Target, a PqqD family protein from unclassified Elusimicrobiota: MKIKRNNKLPWRVIDDTVYIVNPASSYLYSLNPLGRRIWDLISKPVTLEFIIDKLYSEYDVDKETLKDDIEEFFRIMGTHHLIAN

Starting binder, a nanobody of 124 residues: QVQLQESGGGLVQAGGSLRLSCAASGRTFILYDMGWFRQAPGKEREFVAAVNGNGGNTYYADSVKGRFTISRDNAKNTVFLQMNSLKPEDTAVYYCAGNLLGVFSRSAGGDWYWGKGTQVTVSS

Co-folded model of the target and the binder:
């Protein structure tokens, strides 16, 4: 199962922050630098495990805690229609 | 789920200062944008301040600009609100909040995780 950006949404990077507009939600979404790293990783379809392993290799964090946070992060992104399967 | 615990609230005279702290646990702190909201009796919870995960960007409600400062210590998983020049209208329960997606919404209606709150009372 692979995750990718919802390519229908306009987005822009300003000062290491990704800003995404979803016209259906009336929200402006911002992804902090770690969230931007995730946004870069899902420019092509990738698995959740690939994302977790990549971030674990790049950040000094507990892997099980990271896994839980990344799973929740993508659940929230899905709720806001920011990703596609 | 992220667990948030506020401290530092209390009673202070107008013109005084307080520093609120919020300890975060159970999650990858740098993934979260952090903020402070407040709620006075009979009012909706309102945005006060926010800081992004790396501490580089801060945001303030107009009513507190120049008086309040948000900061974070990622080594200690802690976010702070330094409140100076306090006014009676700053009286409220202050809530620490975390946002995993980093939604650029300043309303309490977003996807925020909430602490229990700490009371701040400013007497005239």
């Amino acid at each position: 199962m692979k995750i990718k950006r919802n390519n229908k949404l306009p987005w822009r990077v300003i000062d290491d922050t990704v800003y995404i507009v979803n016209p259906a939600s009336s929200y402006l979404y911002s992804l902090n630098p770690l969230g931007r790293r995730i946004w870069d990783l899902i420019s092509k379809p990738v698995t959740l495990e690939f994302i977790i392993d990549k971030l674990y290799s790049e950040y000094d964090v507990d892997k099980e805690t990271l896994k839980d946070d990344i799973e929740e992060f993508f659940r929230i992104m899905g709720t806001h229609h920011l990703i596609a399967n | 789920q992220v667990q948030l615990q506020e401290s530092g609230g209390g009673l202070v005279q107008a013109g005084g200062s307080l520093r609120l702290s919020c300890a975060a646990s159970g999650r990858t702190f740098i993934l979260y944008d952090m903020g402070w909201f407040r709620q006075a009796p009979g009012k909706e919870r309102e945005f006060v301040a926010a800081v992004n995960g790396n501490g580089g960007n801060t945001y303030y409600a107009d009513s507190v600009k120049g008086r309040f400062t948000i900061s974070r210590d990622n080594a200690k998983n802690t976010v702070f609100l330094q409140m100076n020049s306090l006014k009676p209208e700053d009286t409220a329960v202050y809530y620490c909040a975390g946002n995993l997606l980093g939604v650029f919404s300043r309303s309490a209606g977003g996807d925020w995780y909430w602490g229990k709150g700490t009371q701040v009372t400013v007497s005239s």

The target site combines strands (including T17, Y19 and Y27 to L31), helices (including L34, D69, E72, F73, I76 and H80) and loops (including N32, Y59, V61 and L82). The nanobody meets it mainly with its CDR1 and CDR3 loops. Numbering is sequential along each chain rather than by an antibody scheme. All structures and binding effects here are computed, not measured.

## Mutant 1

How does L31->E/Y32->F/N57->A/L100->F compare with the starting binder?

It is predicted to bind worse, and its placement is uncertain. Binder L31 originally packs against target L34 and D69, while Y32 hydrogen-bonds to D69. Glutamate may repel that aspartate, and phenylalanine lacks tyrosine's hydroxyl, but the replacements cannot be judged separately.

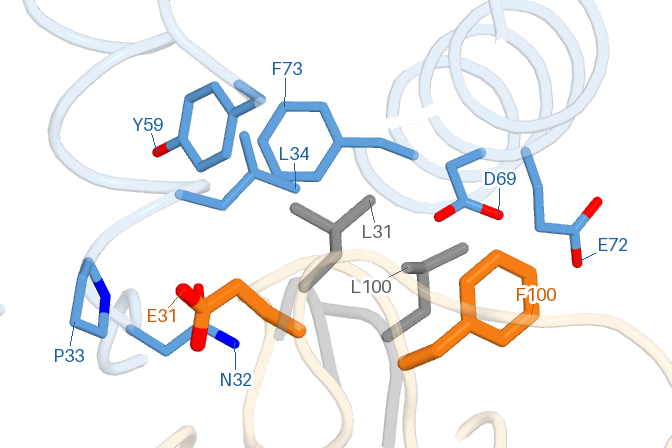
L31->E and L100->F near target L34, D69 and F73, with old side chains gray, new ones orange and target residues blue. Each close-up shows one of several predicted models, with close polar atoms joined by dashes; the discussion ignores those that don't recur across predictions.

## Mutant 2

What does T28->P/N99->E/D111->Y do to the starting binder?

Predicted affinity falls sharply, and no reliable pose emerges. In CDR1, T28 hydrogen-bonds to target D69 through both backbone and side chain, and proline has neither an amide hydrogen nor a hydroxyl. Replacing D111 in CDR3 may also cost its bond to target H80.

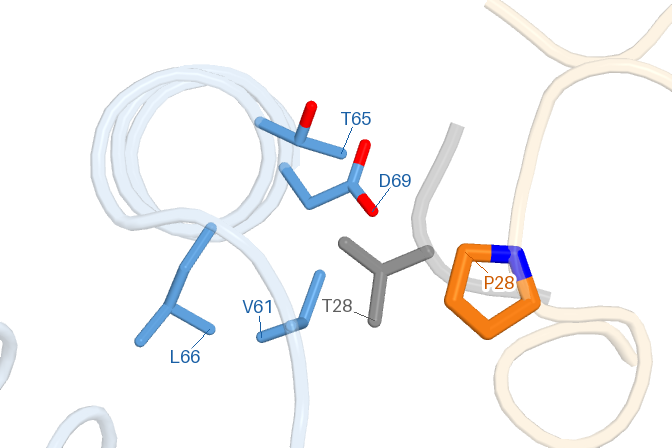
T28->P near target V61, L66 and D69.

## Mutant 3

How does I30->K/L31->Q/G102->T/F104->Q fare?

Predicted binding is greatly reduced, with the complex left uncertain. Binder I30 and L31 both rest on target L34, a hydrophobic contact that lysine and glutamine probably suit poorly. Threonine could also disturb the backbone pairing of binder G102 with target S30.

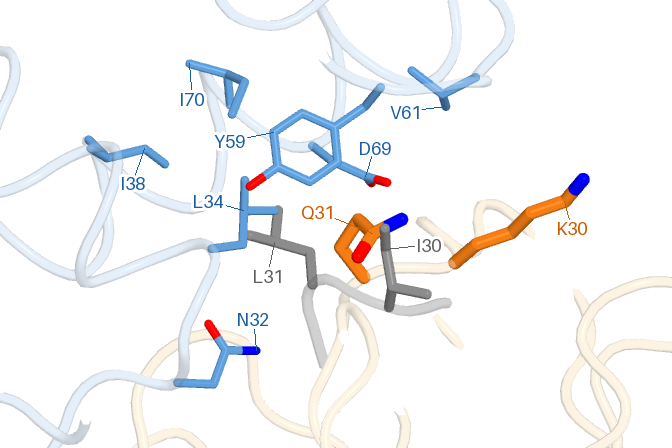
L31->Q and I30->K near target L34, Y59 and D69.

## Mutant 4

What follows from D33->N/G53->Y/L101->N/D111->N?

The mutant is predicted to bind far worse and has no dependable pose. In CDR3, L101 lies among target Y29, F73, I76, H80 and L82. Polar asparagine is a plausible liability in this largely hydrophobic patch, though the other replacements may contribute.

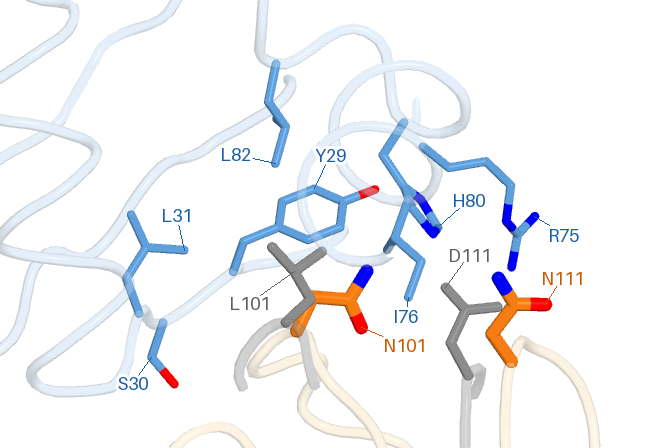
L101->N and D111->N near target Y29, I76 and H80.

## Mutant 5

What is the effect of Y32->R/L101->P/F104->V?

It is predicted to impair binding severely, and the binder cannot be placed reliably. Arginine might seem a natural successor to Y32 opposite target D69, but it arrives alongside a proline that probably sacrifices L101's packing and constrains CDR3.

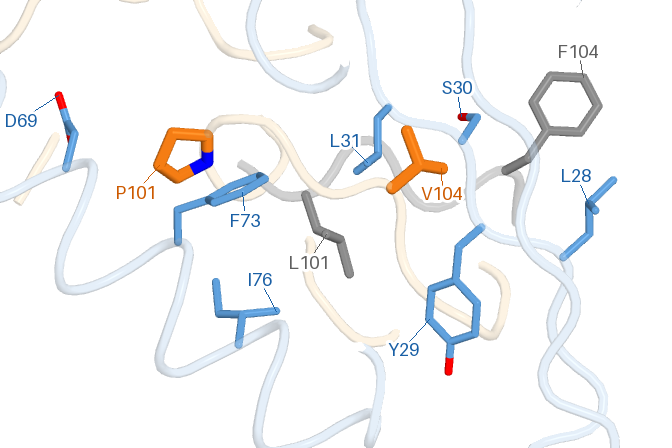
L101->P and F104->V, laid onto the earlier pose, near target Y29, S30 and F73.

## Mutant 6

Where does G53->D/V103->I/D111->Y leave the binder?

Predicted affinity falls steeply, with no trustworthy pose. Binder G53, in CDR2, grazes target N32, V103 packs on target Y29, and D111 bonds to target H80. Each replacement is larger, so crowding is possible, but its source is unclear.

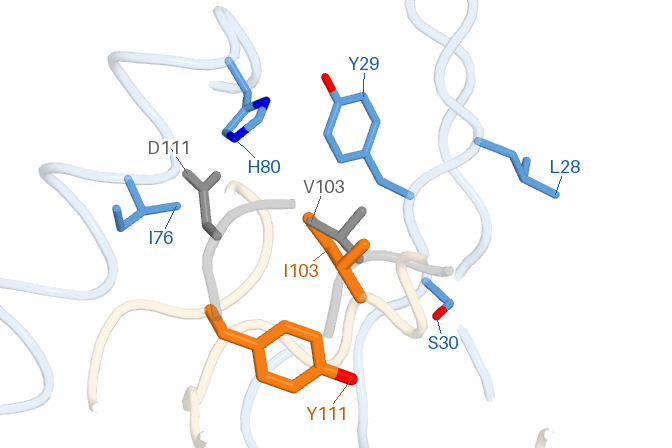
V103->I and D111->Y near target Y29, I76 and H80.

## Mutant 7

What happens with Y113->N alone?

Predicted binding is essentially unchanged. Y113, at the end of CDR3, hydrogen-bonds to target E72, whereas the shorter asparagine makes no lasting contact. That bond therefore seems dispensable. The starting binder remains the best design so far.

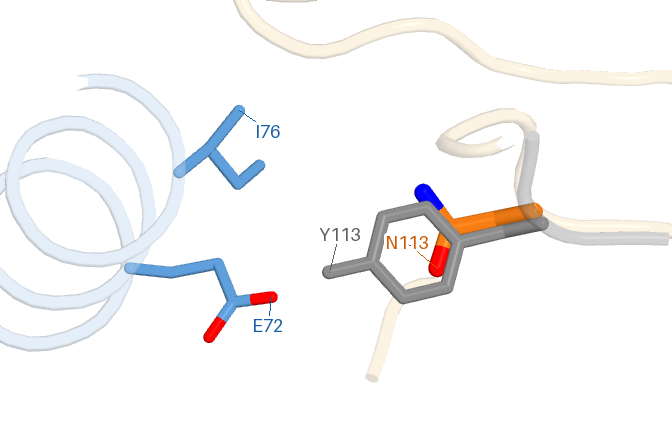
Y113->N near target E72 and I76.

## Mutant 8

And with D33->A alone?

This replacement is predicted to impair binding, and the pose becomes uncertain. D33, in CDR1, hydrogen-bonds to target N32, which alanine's methyl group cannot do. With nothing else changed, the result suggests that this polar contact helps seat the loop.

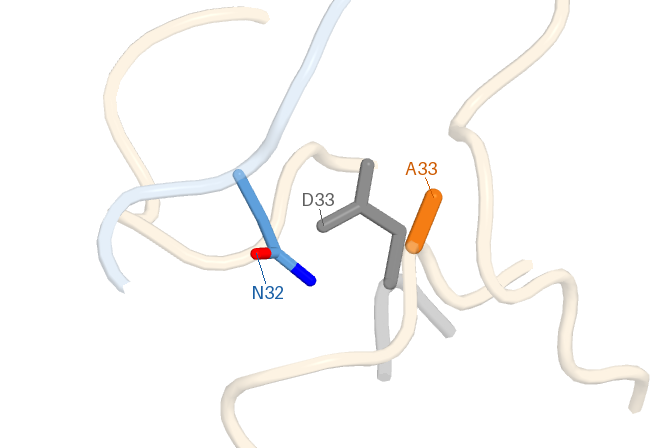
D33->A near target N32.

## Mutant 9

How does G26->V/N57->K/L100->G/F104->K perform?

It is predicted to bind much worse, without a convincing pose. Binder G26, N57 and F104 only brush the target, but L100 packs against target E72, F73 and I76. Glycine removes that side chain, a likely but unisolated cost.

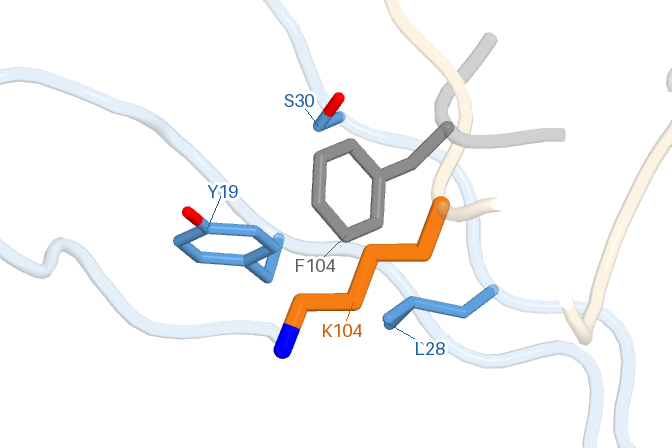
F104->K near target Y19, L28 and S30.

## Mutant 10

What comes of N99->D/F104->T/S105->W/S107->L, all in CDR3?

Predicted binding is about the same, so the mutant is not kept. Binder L107 gains packing on target Y27, and W105 skims target S30. T104 exchanges phenylalanine's light contacts for a glancing one with target H80, while position 99 still makes none. This stretch appears tolerant, although gains and losses could cancel.

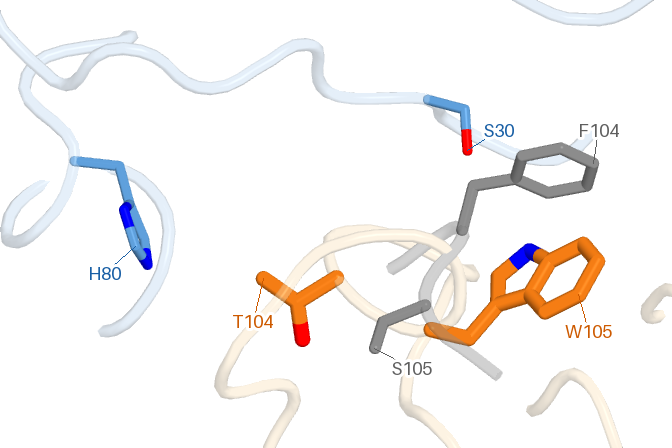
F104->T and S105->W near target S30 and H80, with the old binder laid onto the new pose.

## Mutant 11

How does G53->I/Y59->A/L101->I turn out?

Predicted affinity falls, and the pose is doubtful. Isoleucine keeps binder position 101 hydrophobic but branches closer to the backbone, perhaps fitting less well against target Y29 and F73. Bulk at binder position 53, beside target N32, is another candidate. Binder Y59 has no steady contact to lose.

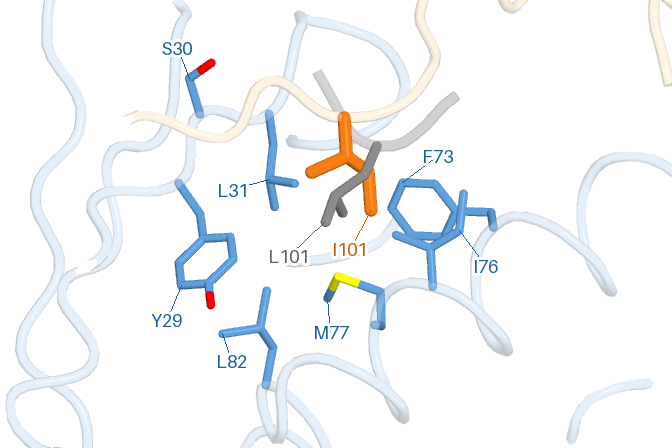
L101->I near target Y29, F73 and I76.

## Mutant 12

What does T28->G/L100->R/L101->Y/Y113->W bring?

Predicted binding is sharply reduced, and no clear complex forms in the model. Glycine removes the binder T28 hydroxyl that bonds to target D69. Meanwhile, the leucines against target F73 and I76 give way to a charge and a large ring. Any of these could be responsible.

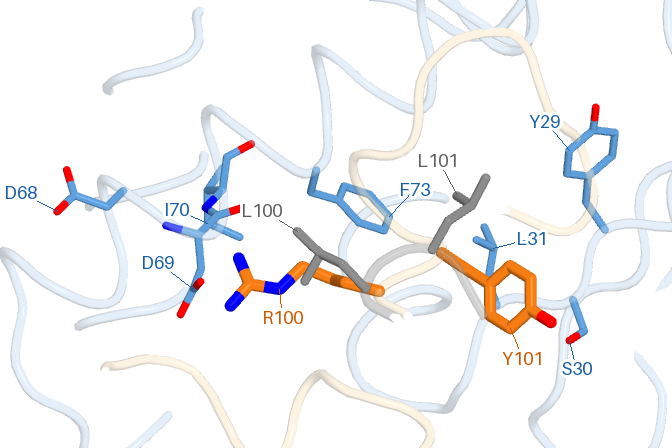
L101->Y and L100->R, laid onto the earlier pose, near target Y29, D69 and F73.

## Mutant 13

How does R27->N/G102->Q/S105->W affect the binder?

It is predicted to improve binding and becomes the best design so far. Binder W105 packs on target Y27, where serine made no steady contact. Q102 keeps the backbone pairing with target S30, though another hydrogen bond to it is lost, and binder N57 gains one to target T17.

Binder N27 gives up arginine's salt bridge to target D69, so that bridge appears unnecessary. The aromatic packing may help, but no single replacement can take the credit.

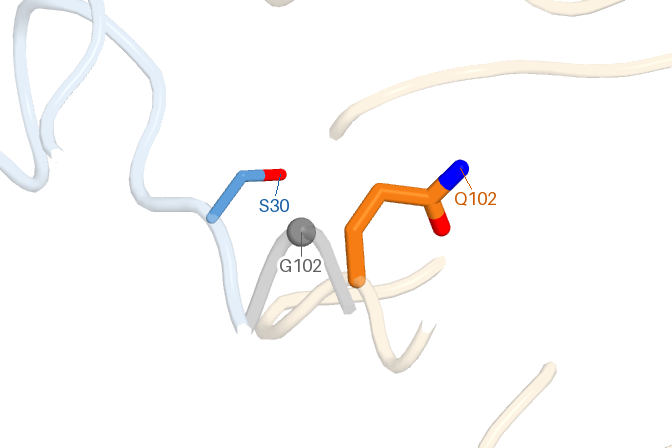
G102->Q near target S30.

## Mutant 14

What does T28->V/L31->Q/D33->E/V103->I do to mutant 13?

Predicted affinity falls a long way, leaving the pose unresolved. Valine mimics binder T28's shape without the hydroxyl for target D69, glutamine puts a polar group by target L34, and glutamate may overreach target N32. Modest changes may add up when concentrated in CDR1.

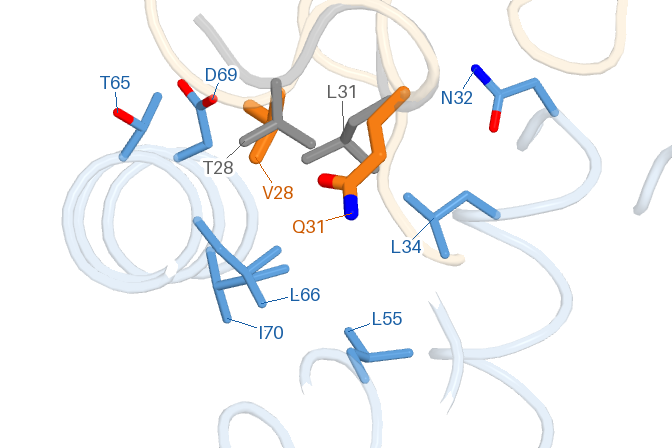
L31->Q and T28->V, laid onto the earlier pose, near target N32, L34 and D69.

## Mutant 15

What is the result of I30->V/Q102->F/V103->Y?

The mutant is predicted to bind far worse, with uncertain placement. Binder Q102 pairs with target S30, and V103 now packs on target Y27 and Y29, so adjacent rings could crowd this strand. Shortening binder I30 may also loosen its packing on target L34 and Y59.

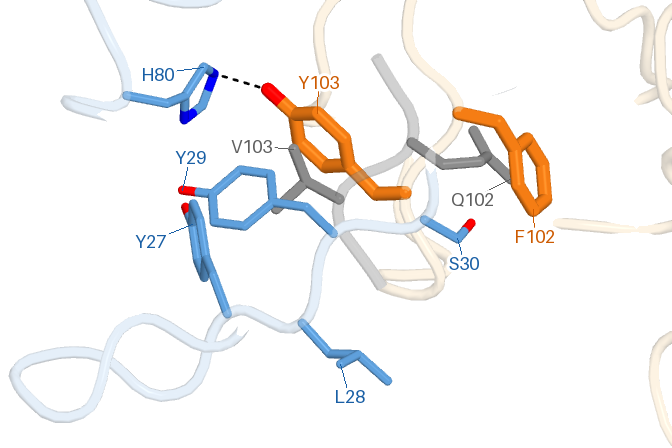
V103->Y and Q102->F near target Y27, Y29 and S30.

## Mutant 16

How does L100->W fare by itself?

It is predicted to impair binding greatly, and no reliable pose remains. Binder L100 sits against the target helix bearing E72, F73 and I76, where tryptophan is probably too bulky. Phenylalanine, glycine and arginine here also came with predicted losses, suggesting that both size and hydrophobicity matter.

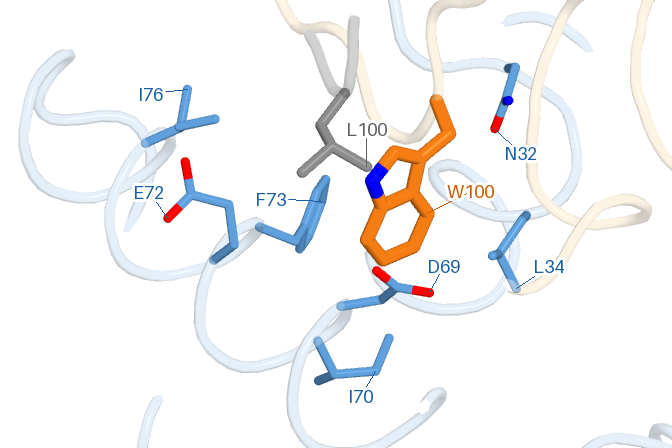
L100->W near target E72, F73 and I76.

## Mutant 17

What about N27->M by itself?

Predicted affinity rises greatly, making this the best design so far. Like asparagine, methionine at this CDR1 position only grazes target T65 and D69, and binder Y113 loses its bond to target E72. The contacts do not explain the gain.

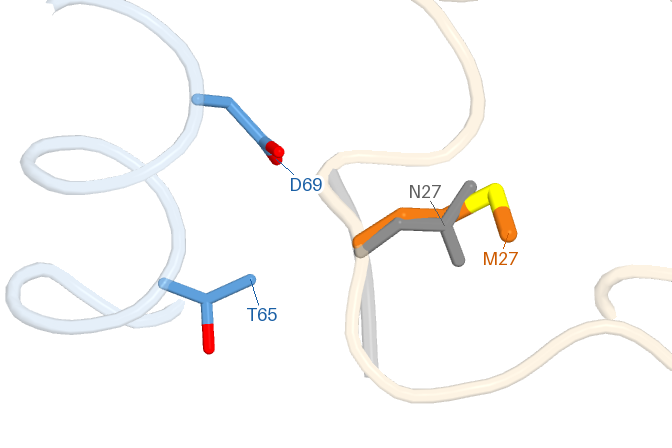
N27->M near target T65 and D69.

## Mutant 18

What does D111->V do to mutant 17?

Predicted binding is reduced. Binder D111 by now only brushes target I76 and H80; valine loses even that, and the pose shifts. Binder L100 gains packing on target D69, and L101 reaches target N32 and L34. However, binder T28 and L31 stop packing on D69, and N54 leaves target P33. The aspartate may help orient the binder indirectly.

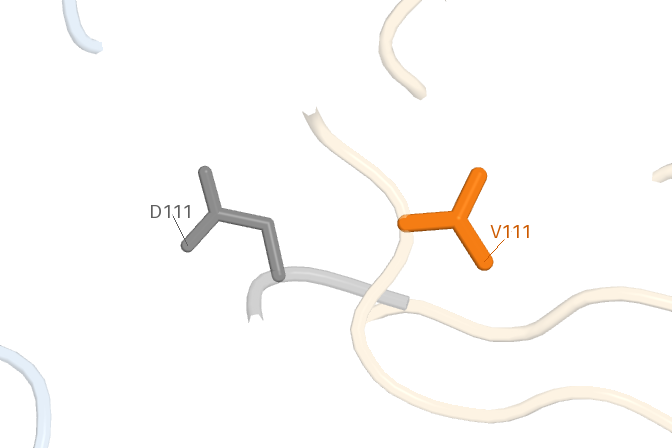
D111->V, with the old binder laid onto the new pose and no target residue close enough to draw.

## Mutant 19

How does D33->N/G55->E/F104->Y/S107->G compare with mutant 17?

It is predicted to bind better and is kept. Binder Y104 retains phenylalanine's backbone pairing and packing with target L28, adding packing on target Y29 and S30 and a hydrogen bond to S30. N33 still bonds to target N32, suggesting that this contact needs no charge. Neither binder position 55 nor 107 has a steady contact, before or after. Tyrosine is a plausible contributor, but it is not tested alone.

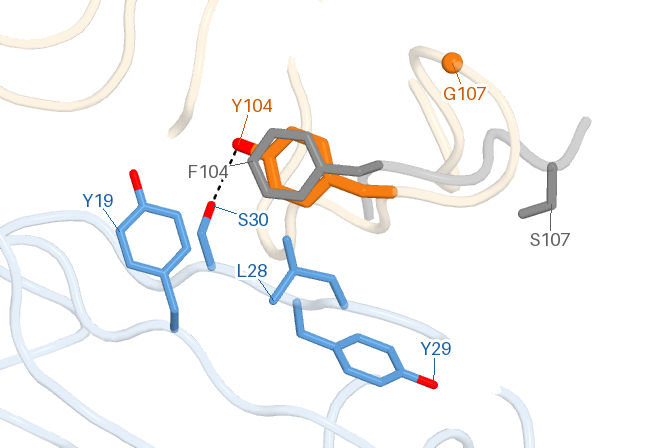
F104->Y and S107->G near target L28, Y29 and S30.

## The resulting design

Mutant 19 is the overall best. It carries R27->M/D33->N/G55->E/G102->Q/F104->Y/S105->W/S107->G, has a confidently modelled interface, and is predicted to bind far better than the starting binder.

Final sequence: QVQLQESGGGLVQAGGSLRLSCAASGMTFILYNMGWFRQAPGKEREFVAAVNGNEGNTYYADSVKGRFTISRDNAKNTVFLQMNSLKPEDTAVYYCAGNLLQVYWRGAGGDWYWGKGTQVTVSS

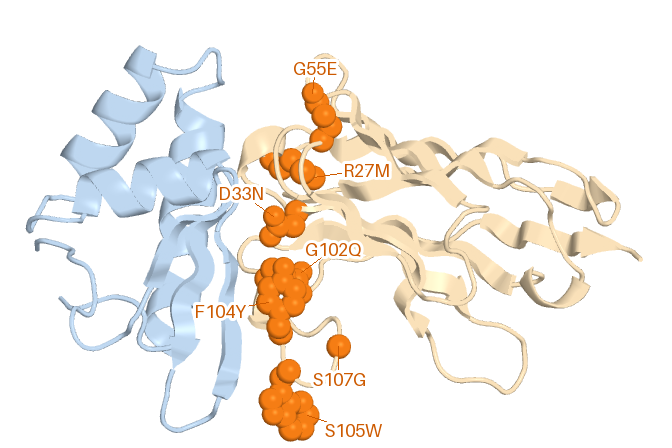
The final complex, with the target pale blue, the binder pale orange and side chains that differ from the start as orange spheres.

## What this target wants

In CDR1, the predictions favor hydroxyl-bearing T28 and Y32 facing target D69, hydrophobic I30 and L31 against target L34, and a compact hydrogen-bonding side chain at position 33 for target N32. Methionine is preferred to asparagine at binder position 27, for reasons the contacts leave open.

In CDR3, they favor leucines at 100 and 101 against the patch around target F73 and I76. Binder residues 102 to 105 follow the target strand, pairing backbones with S30 and L28, while V103, Y104 and W105 pack on target Y27 and Y29. Binder N57 and Y59 add hydrogen bonds to target T17 and Y19. The salt bridge from binder R27 and the hydrogen bond from Y113 appear optional.

The clearest replacements to avoid, each predicted to impair binding alone, are L100->W, D33->A and D111->V. Combined mutants also caution, less directly, against polar residues at binder 30 and 31, larger residues at 53 and 103, and any replacement of T28 or L101.